Mutating an antibody Fv against a putative RNA-binding protein

The target was a putative RNA-binding protein from an unclassified member of Candidatus Methanoperedenaceae.

Target sequence: MIGENENLNTSPANQEEMCELKTILVDGERRETLMENTIRIRITGDRIELTDILGERKITDGKIKEINITRQEAIIVK

The binder was an antibody Fv with a heavy chain (HC) and a light chain (LC).

Starting sequences: VH: EVQLLESGGGLVQPGGSLRLSCAASGFTRIPLASSWVRQAPGKGLEWVSVIAYDRNLTYYADSVKGRFTISRDNSKNTLYLQMNSLRAEDTAVYYCTTWVLDDDEPDEEYWGQGTLVTVSS VL: DIVMTQSPLSLPVTPGEPASISCRSSQSPPKRYGVNNLDWYLQKPGQSPQLLIYLVSIRASGVPDRFSGSGSGTDFTLKISRVEAEDVGVYYCMQLKNGLSTFGQGTKLEIK

Predicted complex (target, then binder):
């Protein structure tokens, strides 16, 4: 870590950053990424609505098992 | 009170260039993504391009790739479309649109009034 | 990539009667995901398009409940339970997938 270039010619200064989640569906032993850049997860009963940074939306059935901000992941189980 | 206002349209010869602007005002929430959509006279809607609000992630319709560039200046709340190497088939009214997420619901999408681009000799 | 096919392209309706517009996507979503988003727009004469319905069935703000959307897979439907004079215009379906948006050809609804 010592000597790592921070905020030189590759780091944008003063930009607003969004926290985006990789949303993963777990169904038994299967794991599948539903959405790479999820910015909103909305839940109504068993219905889960995902919205990404471009406004693309998906619906899946299931329950949120875990949201891990450090890993930027959301885990949905069927 | 939320308004999107396009400008920069006009008459241009084939091979020419134009830059369209879309000025945004009255927003109290963070926009999500902004797009350009065009409509040739007497024809349907055709999506042109999209840009994400917080970073320079962009996509283009195949019909405009390499000729058009979407960009924005967040300090001016303005979306742009740089149109180069214009062709007769680019003649259209150009609309800008923006999604806004709503905490309570439903989400909202705003459209400008459109600006006419005519590509003709 | 995606082709959105609307039917019918012209829809004359008597006021007070129901109307139904179909939209078919050329690409099927994976069954595990449920549904792709599908949006409906109305362009009234001389106006900019306006959002009616997004994510298949969610009405946009201010849209009357006589408008409803349904569908799954590749087949989607917009219904108007009782057509009113202010409903005239051209209706478009649209799908966004992988950053690319595609409109249907449009359905012109008019009073006969």
């Amino acid at each position: 870590m010592i000597g790592e270039n921070e905020n030189l010619n590759t780091s944008p200064a003063n930009q607003e950053e969004m926290c985006e989640l990789k949303t993963i569906l777990v169904d038994g032993e299967r794991r599948e990424t539903l959405m790479e850049n999820t910015i909103r997860i909305r839940i109504t009963g068993d219905r889960i609505e995902l919205t990404d940074i471009l406004g693309e939306r998906k619906i899946t059935d299931g329950k949120i098992k875990e949201i891990n901000i450090t890993r930027q992941e959301a885990i949905i189980v069927k | 009170e939320v308004q999107l206002l396009e400008s920069g349209g006009g008459l241009v010869q084939p091979g020419g260039s134009l830059r369209l602007s879309c000025a945004a005002s009255g927003f109290t929430r963070i926009p999500l993504a902004s797009s350009w959509v065009r409509q040739a006279p007497g024809k349907g809607l055709e999506w042109v391009s999209v840009i994400a609000y917080d970073r320079n992630l962009t996509y283009y319709a195949d019909s405009v790739k390499g000729r058009f560039t979407i960009s924005r200046d967040n300090s001016k709340n303005t979306l742009y479309l740089q149109m180069n190497s214009l062709r007769a088939e680019d003649t259209a009214v150009y609309y800008c649109t923006t999604w806004v997420l709503d905490d309570d619901e439903p989400d909202e999408e705003y459209w400008g009034q459109g600006t006419l681009v005519t590509v003709s000799s | 990539d995606i082709v959105m096919t609307q039917s019918p392209l012209s829809l004359p309706v008597t006021p007070g009667e129901p109307a139904s517009i179909s939209c078919r996507s050329s690409q099927s979503p994976p069954k595990r995901y449920g549904v792709n988003n599908l949006d409906w727009y109305l362009q009234k004469p001389g106006q900019s398009p306006q959002l009616l319905i997004y994510l298949v069935s969610i009405r946009a703000s201010g849209v009357p409940d006589r408008f409803s959307g349904s569908g799954s897979g590749t087949d989607f439907t917009l219904k108007i339970s009782r057509v009113e004079a202010e409903d005239v215009g051209v209706y478009y379906c649209m799908q966004l997938k992988n950053g690319l948006s595609t409109f249907g050809q449009g359905t012109k609804l008019e009073i006969k």

The target's site consisted mostly of strands, with a hydrophobic loop at I53 and L54, basic side chains such as R40, R42 and R57, and an accessible strand edge from R57 to I59. Below, binder residues always carry HC or LC, and unlabelled residues belong to the target. Numbering runs sequentially along each chain.

All structures and binding outcomes here were predicted by computer, not measured. Each variant was built on and compared with the best design so far, called the template.

The first variant changed LC R to Y at position 32 and LC G to V at position 34. The arginine had lain against the similarly charged R30, while the glycine only grazed I59. According to the prediction, this variant bound better, and it became the template. The tyrosine hydrogen-bonded to R30 and rested against E32, and the valine reached K58. Relieved repulsion and added packing may both have helped.

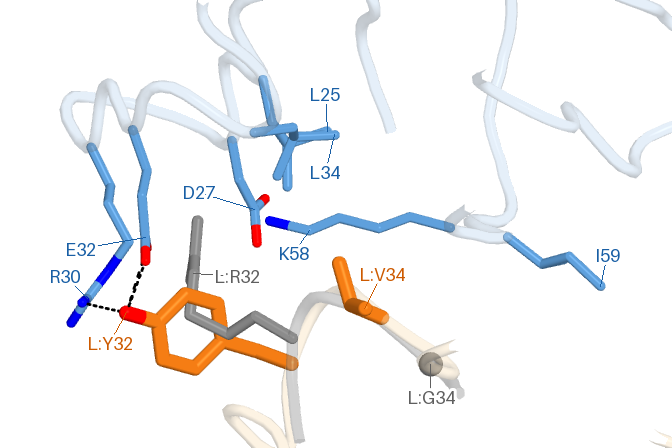
LC R to Y at position 32 and G to V at position 34 near R30, E32 and K58, with old side chains gray, new ones orange and target residues blue. Dashes in these pictures mark polar contacts in a single prediction; the text counts only contacts that most of the models share.

Next came HC W to Y at position 99 and LC L to N at position 96, whose original residues touched R57 and E56, respectively. With these mutations, the binder ended up binding worse in the model. The tyrosine touched G55 and hydrogen-bonded to R57, and the asparagine still met E56. However, LC N37 lost a hydrogen bond to the backbone of R57, which may have outweighed the gain.

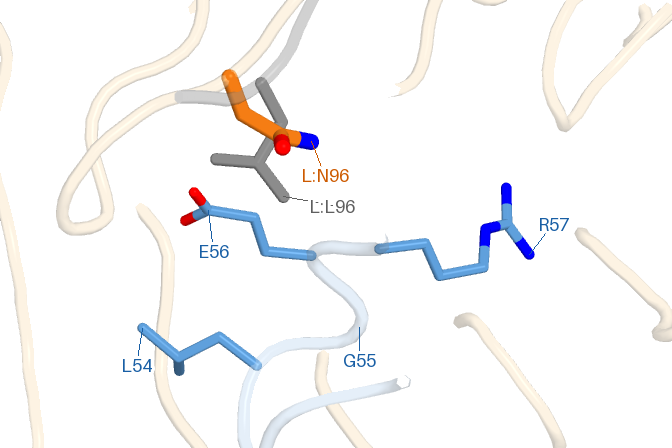
LC L to N at position 96, beside G55 and E56.

The third variant combined HC D to E at position 107 with LC Y to R at position 32. The aspartate had formed salt bridges with R40 and R57, and the tyrosine had contacted R30 and E32. Predicted binding was lower. Glutamate kept those bridges and arginine paired with E32, but the hydrogen bond to R30 disappeared, as did the bridge from HC R55 to E20. The new charge pair apparently did not compensate.

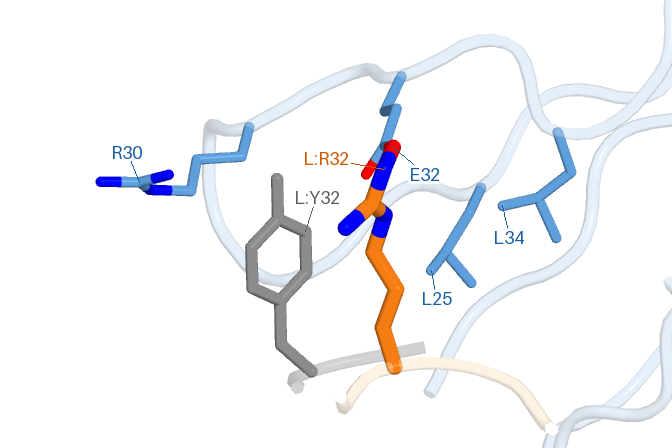
LC Y to R at position 32, near L25, R30 and E32.

HC L to N at position 32 was then paired with LC N to S at position 36. The leucine had nestled against I39 and I53, whereas the original asparagine hardly reached R57. This variant was predicted to bind far worse. Although the serine gained a backbone hydrogen bond with R57, HC N32 only brushed I39 and I53, suggesting that a polar side chain suited this hydrophobic patch poorly.

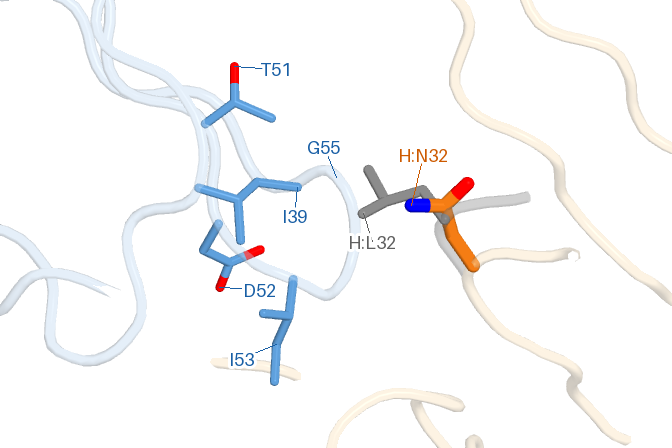
HC L to N at position 32, near I39 and I53.

Another variant carried HC L to Y at position 32, at that same patch, and LC N to G at position 98, which had a backbone hydrogen bond to E56. The modelled binder ended up binding worse. Glycine preserved that bond, while tyrosine kept I39, exchanged I53 for T51 and G55, and hydrogen-bonded to R57. The larger ring may have fitted less well than leucine.

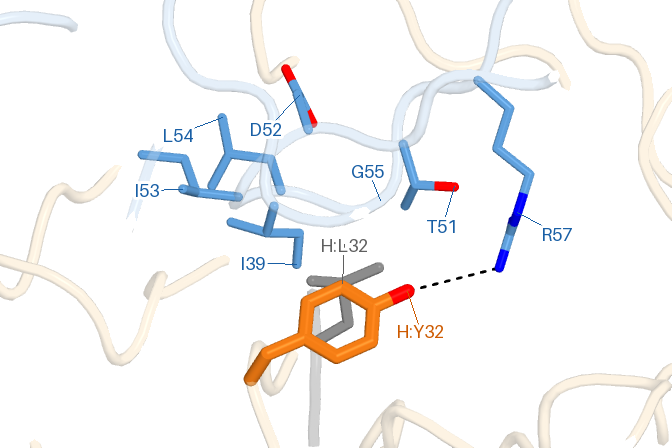
HC L to Y at position 32, near I39, T51 and R57.

The sixth variant changed HC D to N at position 107 and LC Y to M at position 33. The aspartate had bridged R40 and R57, and the tyrosine had covered L25, E32 and L34, with a backbone hydrogen bond to T60. Computed binding was lower. The neutral asparagine lost the salt bridges, and methionine lay against K58 instead. Losing the charge was a plausible cause, though neither mutation was tried alone.

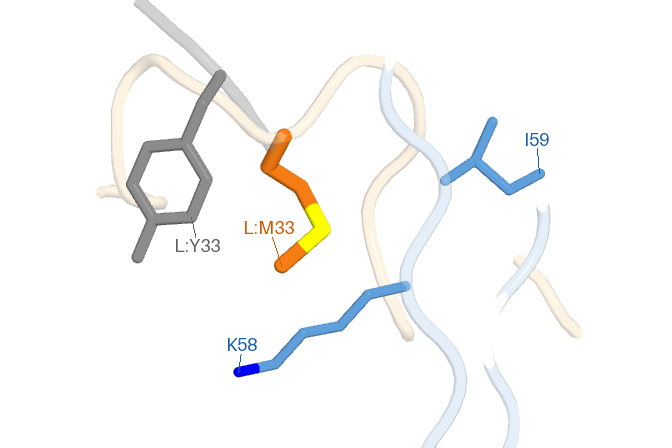
LC Y to M at position 33 near K58 and I59, with the old binder laid onto the new pose.

HC A to S at position 52 came with HC L to E at position 101. The alanine had touched I53, and the leucine I39 and R40. According to the prediction, the variant bound worse than the template. Serine retained I53 and glutamate retained R40, but the binder shifted, separating HC L32 from I53 and breaking the bridge from HC R55 to E20. The added polarity may have unsettled the packing.

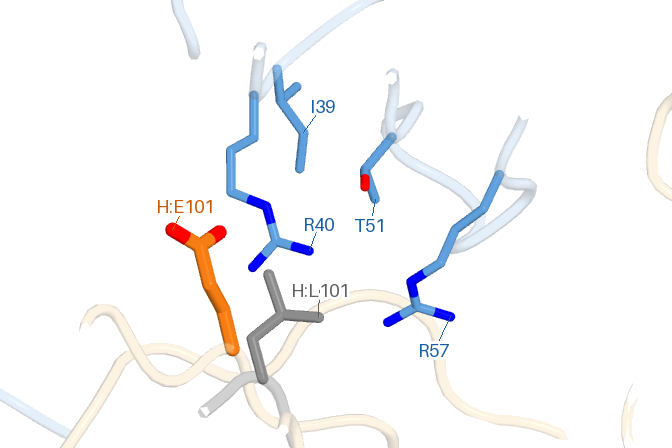
HC L to E at position 101, near I39 and R40.

The next mutations were HC L to K at position 32 and HC D to W at position 107, replacing the partner of I39 and I53 and the partner of R40 and R57. The binder ended up far worse in predicted binding. Lysine made only glancing contact, and tryptophan leaned on T51 and R57 without salt bridges. Hydrophobic packing and charge pairing had probably both suffered.

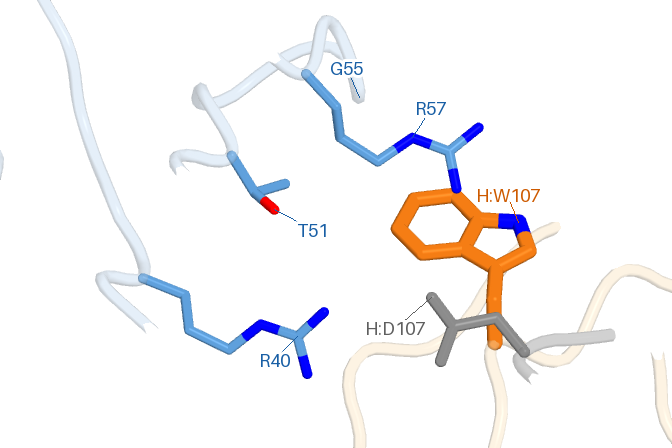
HC D to W at position 107, near R40, T51 and R57.

The ninth variant changed HC W to E at position 99 and LC Y to N at position 33. The tryptophan had rested on R57, and the tyrosine on L25, E32 and L34. Predicted binding was higher, and both mutations joined the template. The pose shifted, HC E99 formed a salt bridge with R57, and LC V34 picked up L34, while LC N33 made little contact. The new charge pair plausibly outweighed the lost aromatic packing, although the mutations' contributions were not separated.

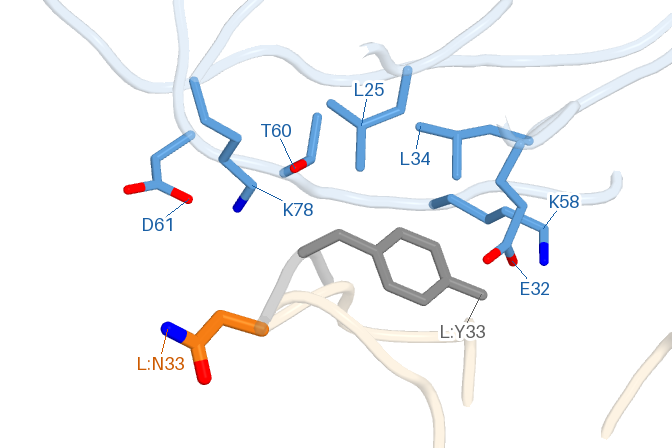
LC Y to N at position 33, near L25, E32 and L34.

On this template, HC V to P at position 50 accompanied LC N to F at position 37. The valine had touched L54, and the asparagine had held the backbone of R57 through both its own backbone and its side chain. The model had this variant binding worse. Proline still met L54, and phenylalanine kept the bond between backbones. Its ring could not supply the side-chain hydrogen bond, a likely cost, and LC L96 also lost G55.

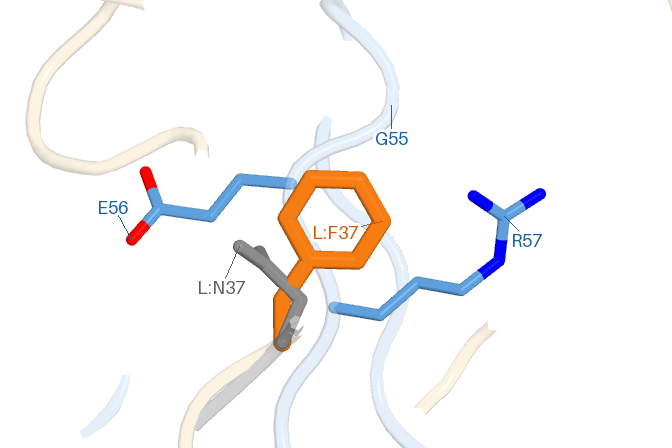
LC N to F at position 37, beside E56 and R57.

HC L to E at position 101 was next combined with LC Y to L at position 32. The original leucine had touched R40, while the tyrosine lay across L25, D27, R30 and E32 and hydrogen-bonded to R30. The binder came out far worse in computed binding, even though glutamate bridged to R40 and LC L32 kept the same packing partners. The missing bond to R30, or another negative charge in an already acidic loop, could have been responsible.

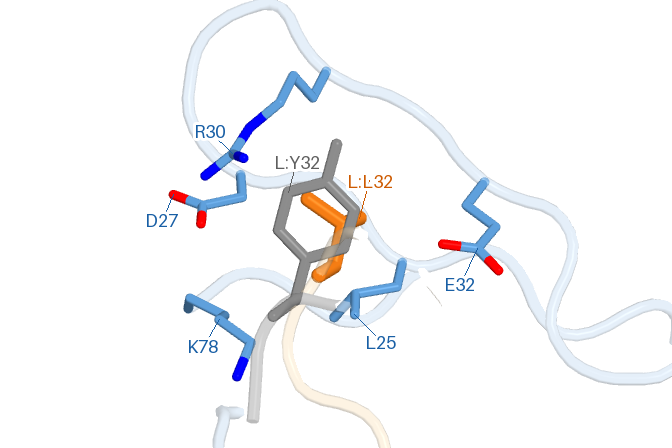
LC Y to L at position 32, near D27, R30 and E32.

The twelfth variant made LC V to I at position 35 and LC N to G at position 98, where backbone hydrogen bonds engaged I59 and E56, respectively. Predicted binding was about steady, and the template was retained. Both bonds survived, presumably because they depended little on these side chains.

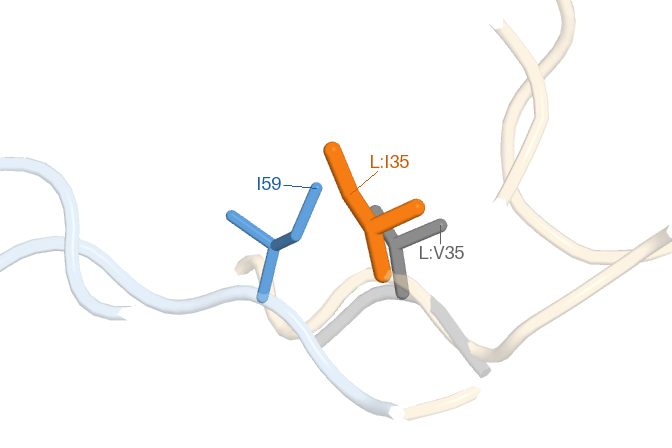
LC V to I at position 35, beside I59.

Then came HC L to Y at position 57 and HC L to Y at position 101, where the leucines had touched L54 and R40, respectively. According to the prediction, this variant bound worse. HC Y101 stayed on R40, and HC Y57 added contact with I53 and hydrogen bonds to the target's E20 and N37. Meanwhile HC R55 lost E20 and I53, so the tyrosine may simply have displaced a useful neighbour.

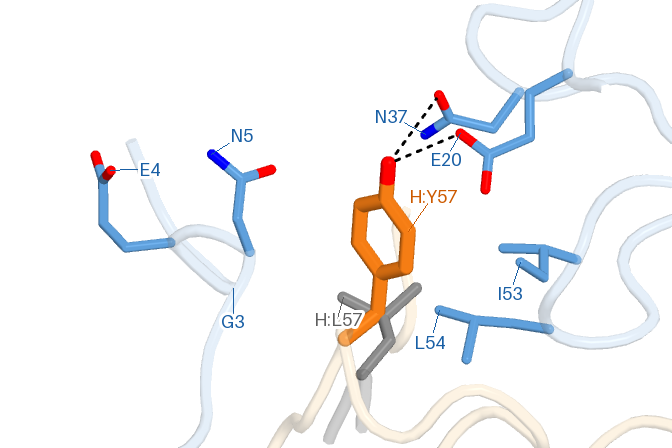
HC L to Y at position 57, near the target's E20, N37, I53 and L54.

HC A to Q at position 52 and HC L to G at position 101 replaced residues touching I53 and R40. The binder ended up binding worse in the model. Glutamine hydrogen-bonded to the backbone of L54, but glycine found no consistent partner. The pose moved, pulling HC L32 off I39 and I53 and HC A33 off L54. Extra bulk at one position and a gap at the other may have spoiled the fit.

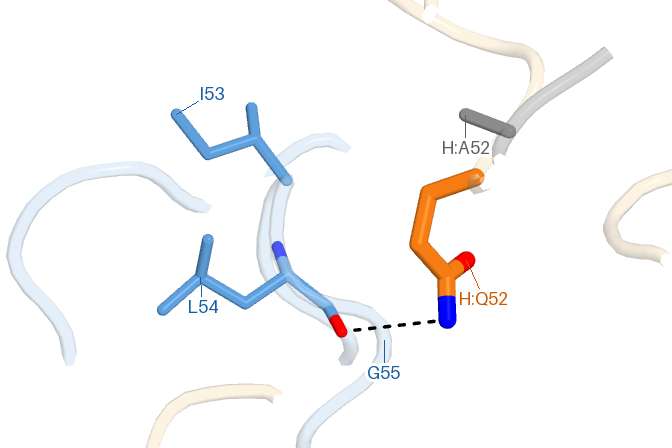
HC A to Q at position 52 near I53 and L54, with the old binder laid onto the new pose.

The fifteenth variant combined HC E to R at position 99 with LC L to N at position 96. The glutamate had paired with R57, and the leucine had touched G55 and E56. Computed binding was far lower. Arginine made no lasting contact, and asparagine kept only E56. In the shifted pose, HC D102 bridged to R40 and R57 while HC D107 lost its bridge to R40. Repulsion between the new arginine and R57 plausibly drove the rearrangement.

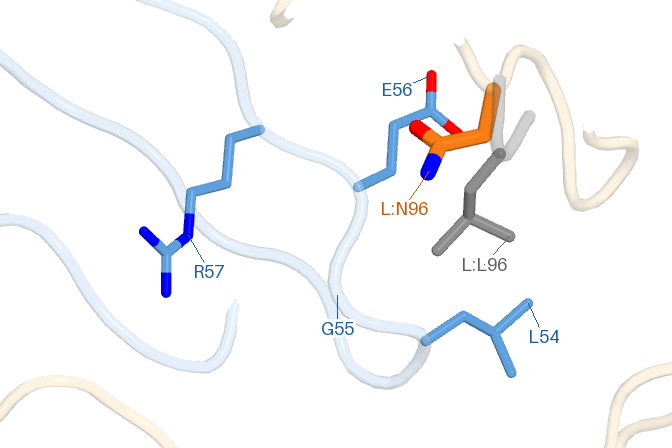
LC L to N at position 96, near G55, E56 and R57.

HC E to T at position 99 and LC N to L at position 37 both altered partners of R57. This variant was predicted to bind worse. Threonine scarcely reached R57, and leucine lay against R57 and K58 without the earlier hydrogen bonds. Packing alone seemed a poor substitute for those polar interactions.

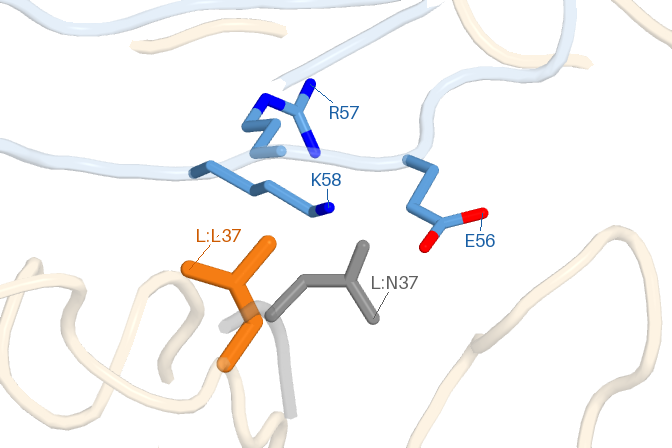
LC N to L at position 37, beside R57 and K58.

HC L to Y at position 32 was also tried with LC V to I at position 35. The leucine had touched I39 and I53, and the valine's backbone had paired with that of I59. The binder ended up with weaker predicted binding. Those contacts persisted, but HC E99 lost its bridge to R57, HC R55 left I53 and HC L57 left L54. The bulky tyrosine was the likelier cause, since the isoleucine had been tolerated in another pairing.

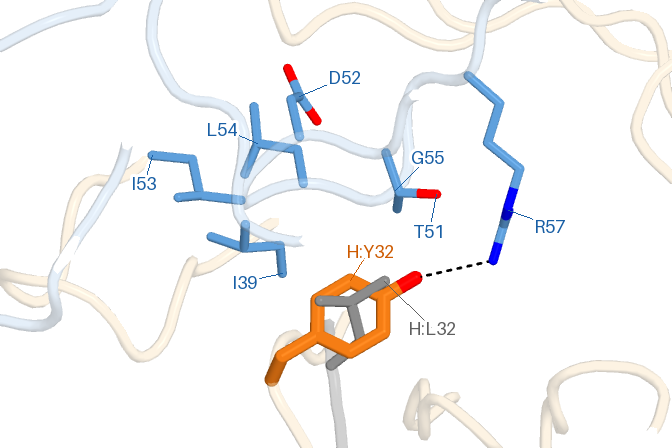
HC L to Y at position 32, near I39, I53 and G55.

The best design overall was the ninth variant, which carried HC E99 and LC Y32, N33 and V34. It was predicted to bind far better than the starting design, and its interface was modelled with confidence.

Final sequences: VH: EVQLLESGGGLVQPGGSLRLSCAASGFTRIPLASSWVRQAPGKGLEWVSVIAYDRNLTYYADSVKGRFTISRDNSKNTLYLQMNSLRAEDTAVYYCTTEVLDDDEPDEEYWGQGTLVTVSS VL: DIVMTQSPLSLPVTPGEPASISCRSSQSPPKYNVVNNLDWYLQKPGQSPQLLIYLVSIRASGVPDRFSGSGSGTDFTLKISRVEAEDVGVYYCMQLKNGLSTFGQGTKLEIK

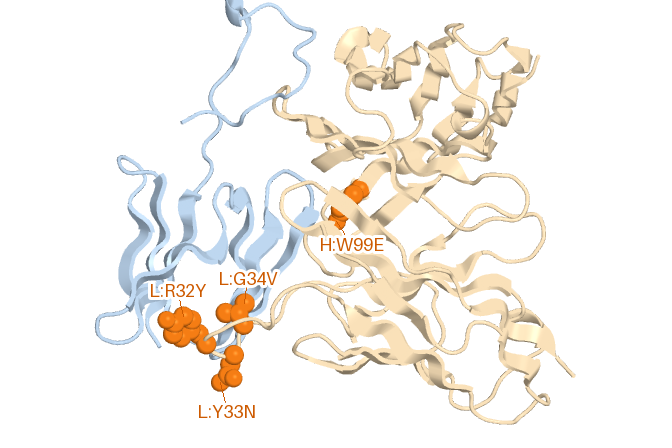
The final complex, with the target pale blue, the binder pale orange and side chains that differ from the start shown as orange spheres.

Because mutations came in pairs, preferences at single positions remained inferences. The predictions favored acidic side chains facing the target's arginines, with HC E99 on R57 and HC D107 on R40 and R57. Around I39, I53 and L54, they favored modestly sized nonpolar residues, especially HC L32, supported by HC V50, HC A52 and HC L57. Leucine was also preferred at HC position 101, despite the nearby charge of R40.

On the light chain, the predictions favored LC Y32 for packing and hydrogen bonding at R30, LC V34 against K58, LC L96 against G55 and E56, and the amide of LC N37 at the backbone of R57. They argued against polar or bulky replacements for HC L32, a positive charge at HC position 99 or LC position 32, removal of the charge at HC position 107, and new contacts gained by displacing established ones.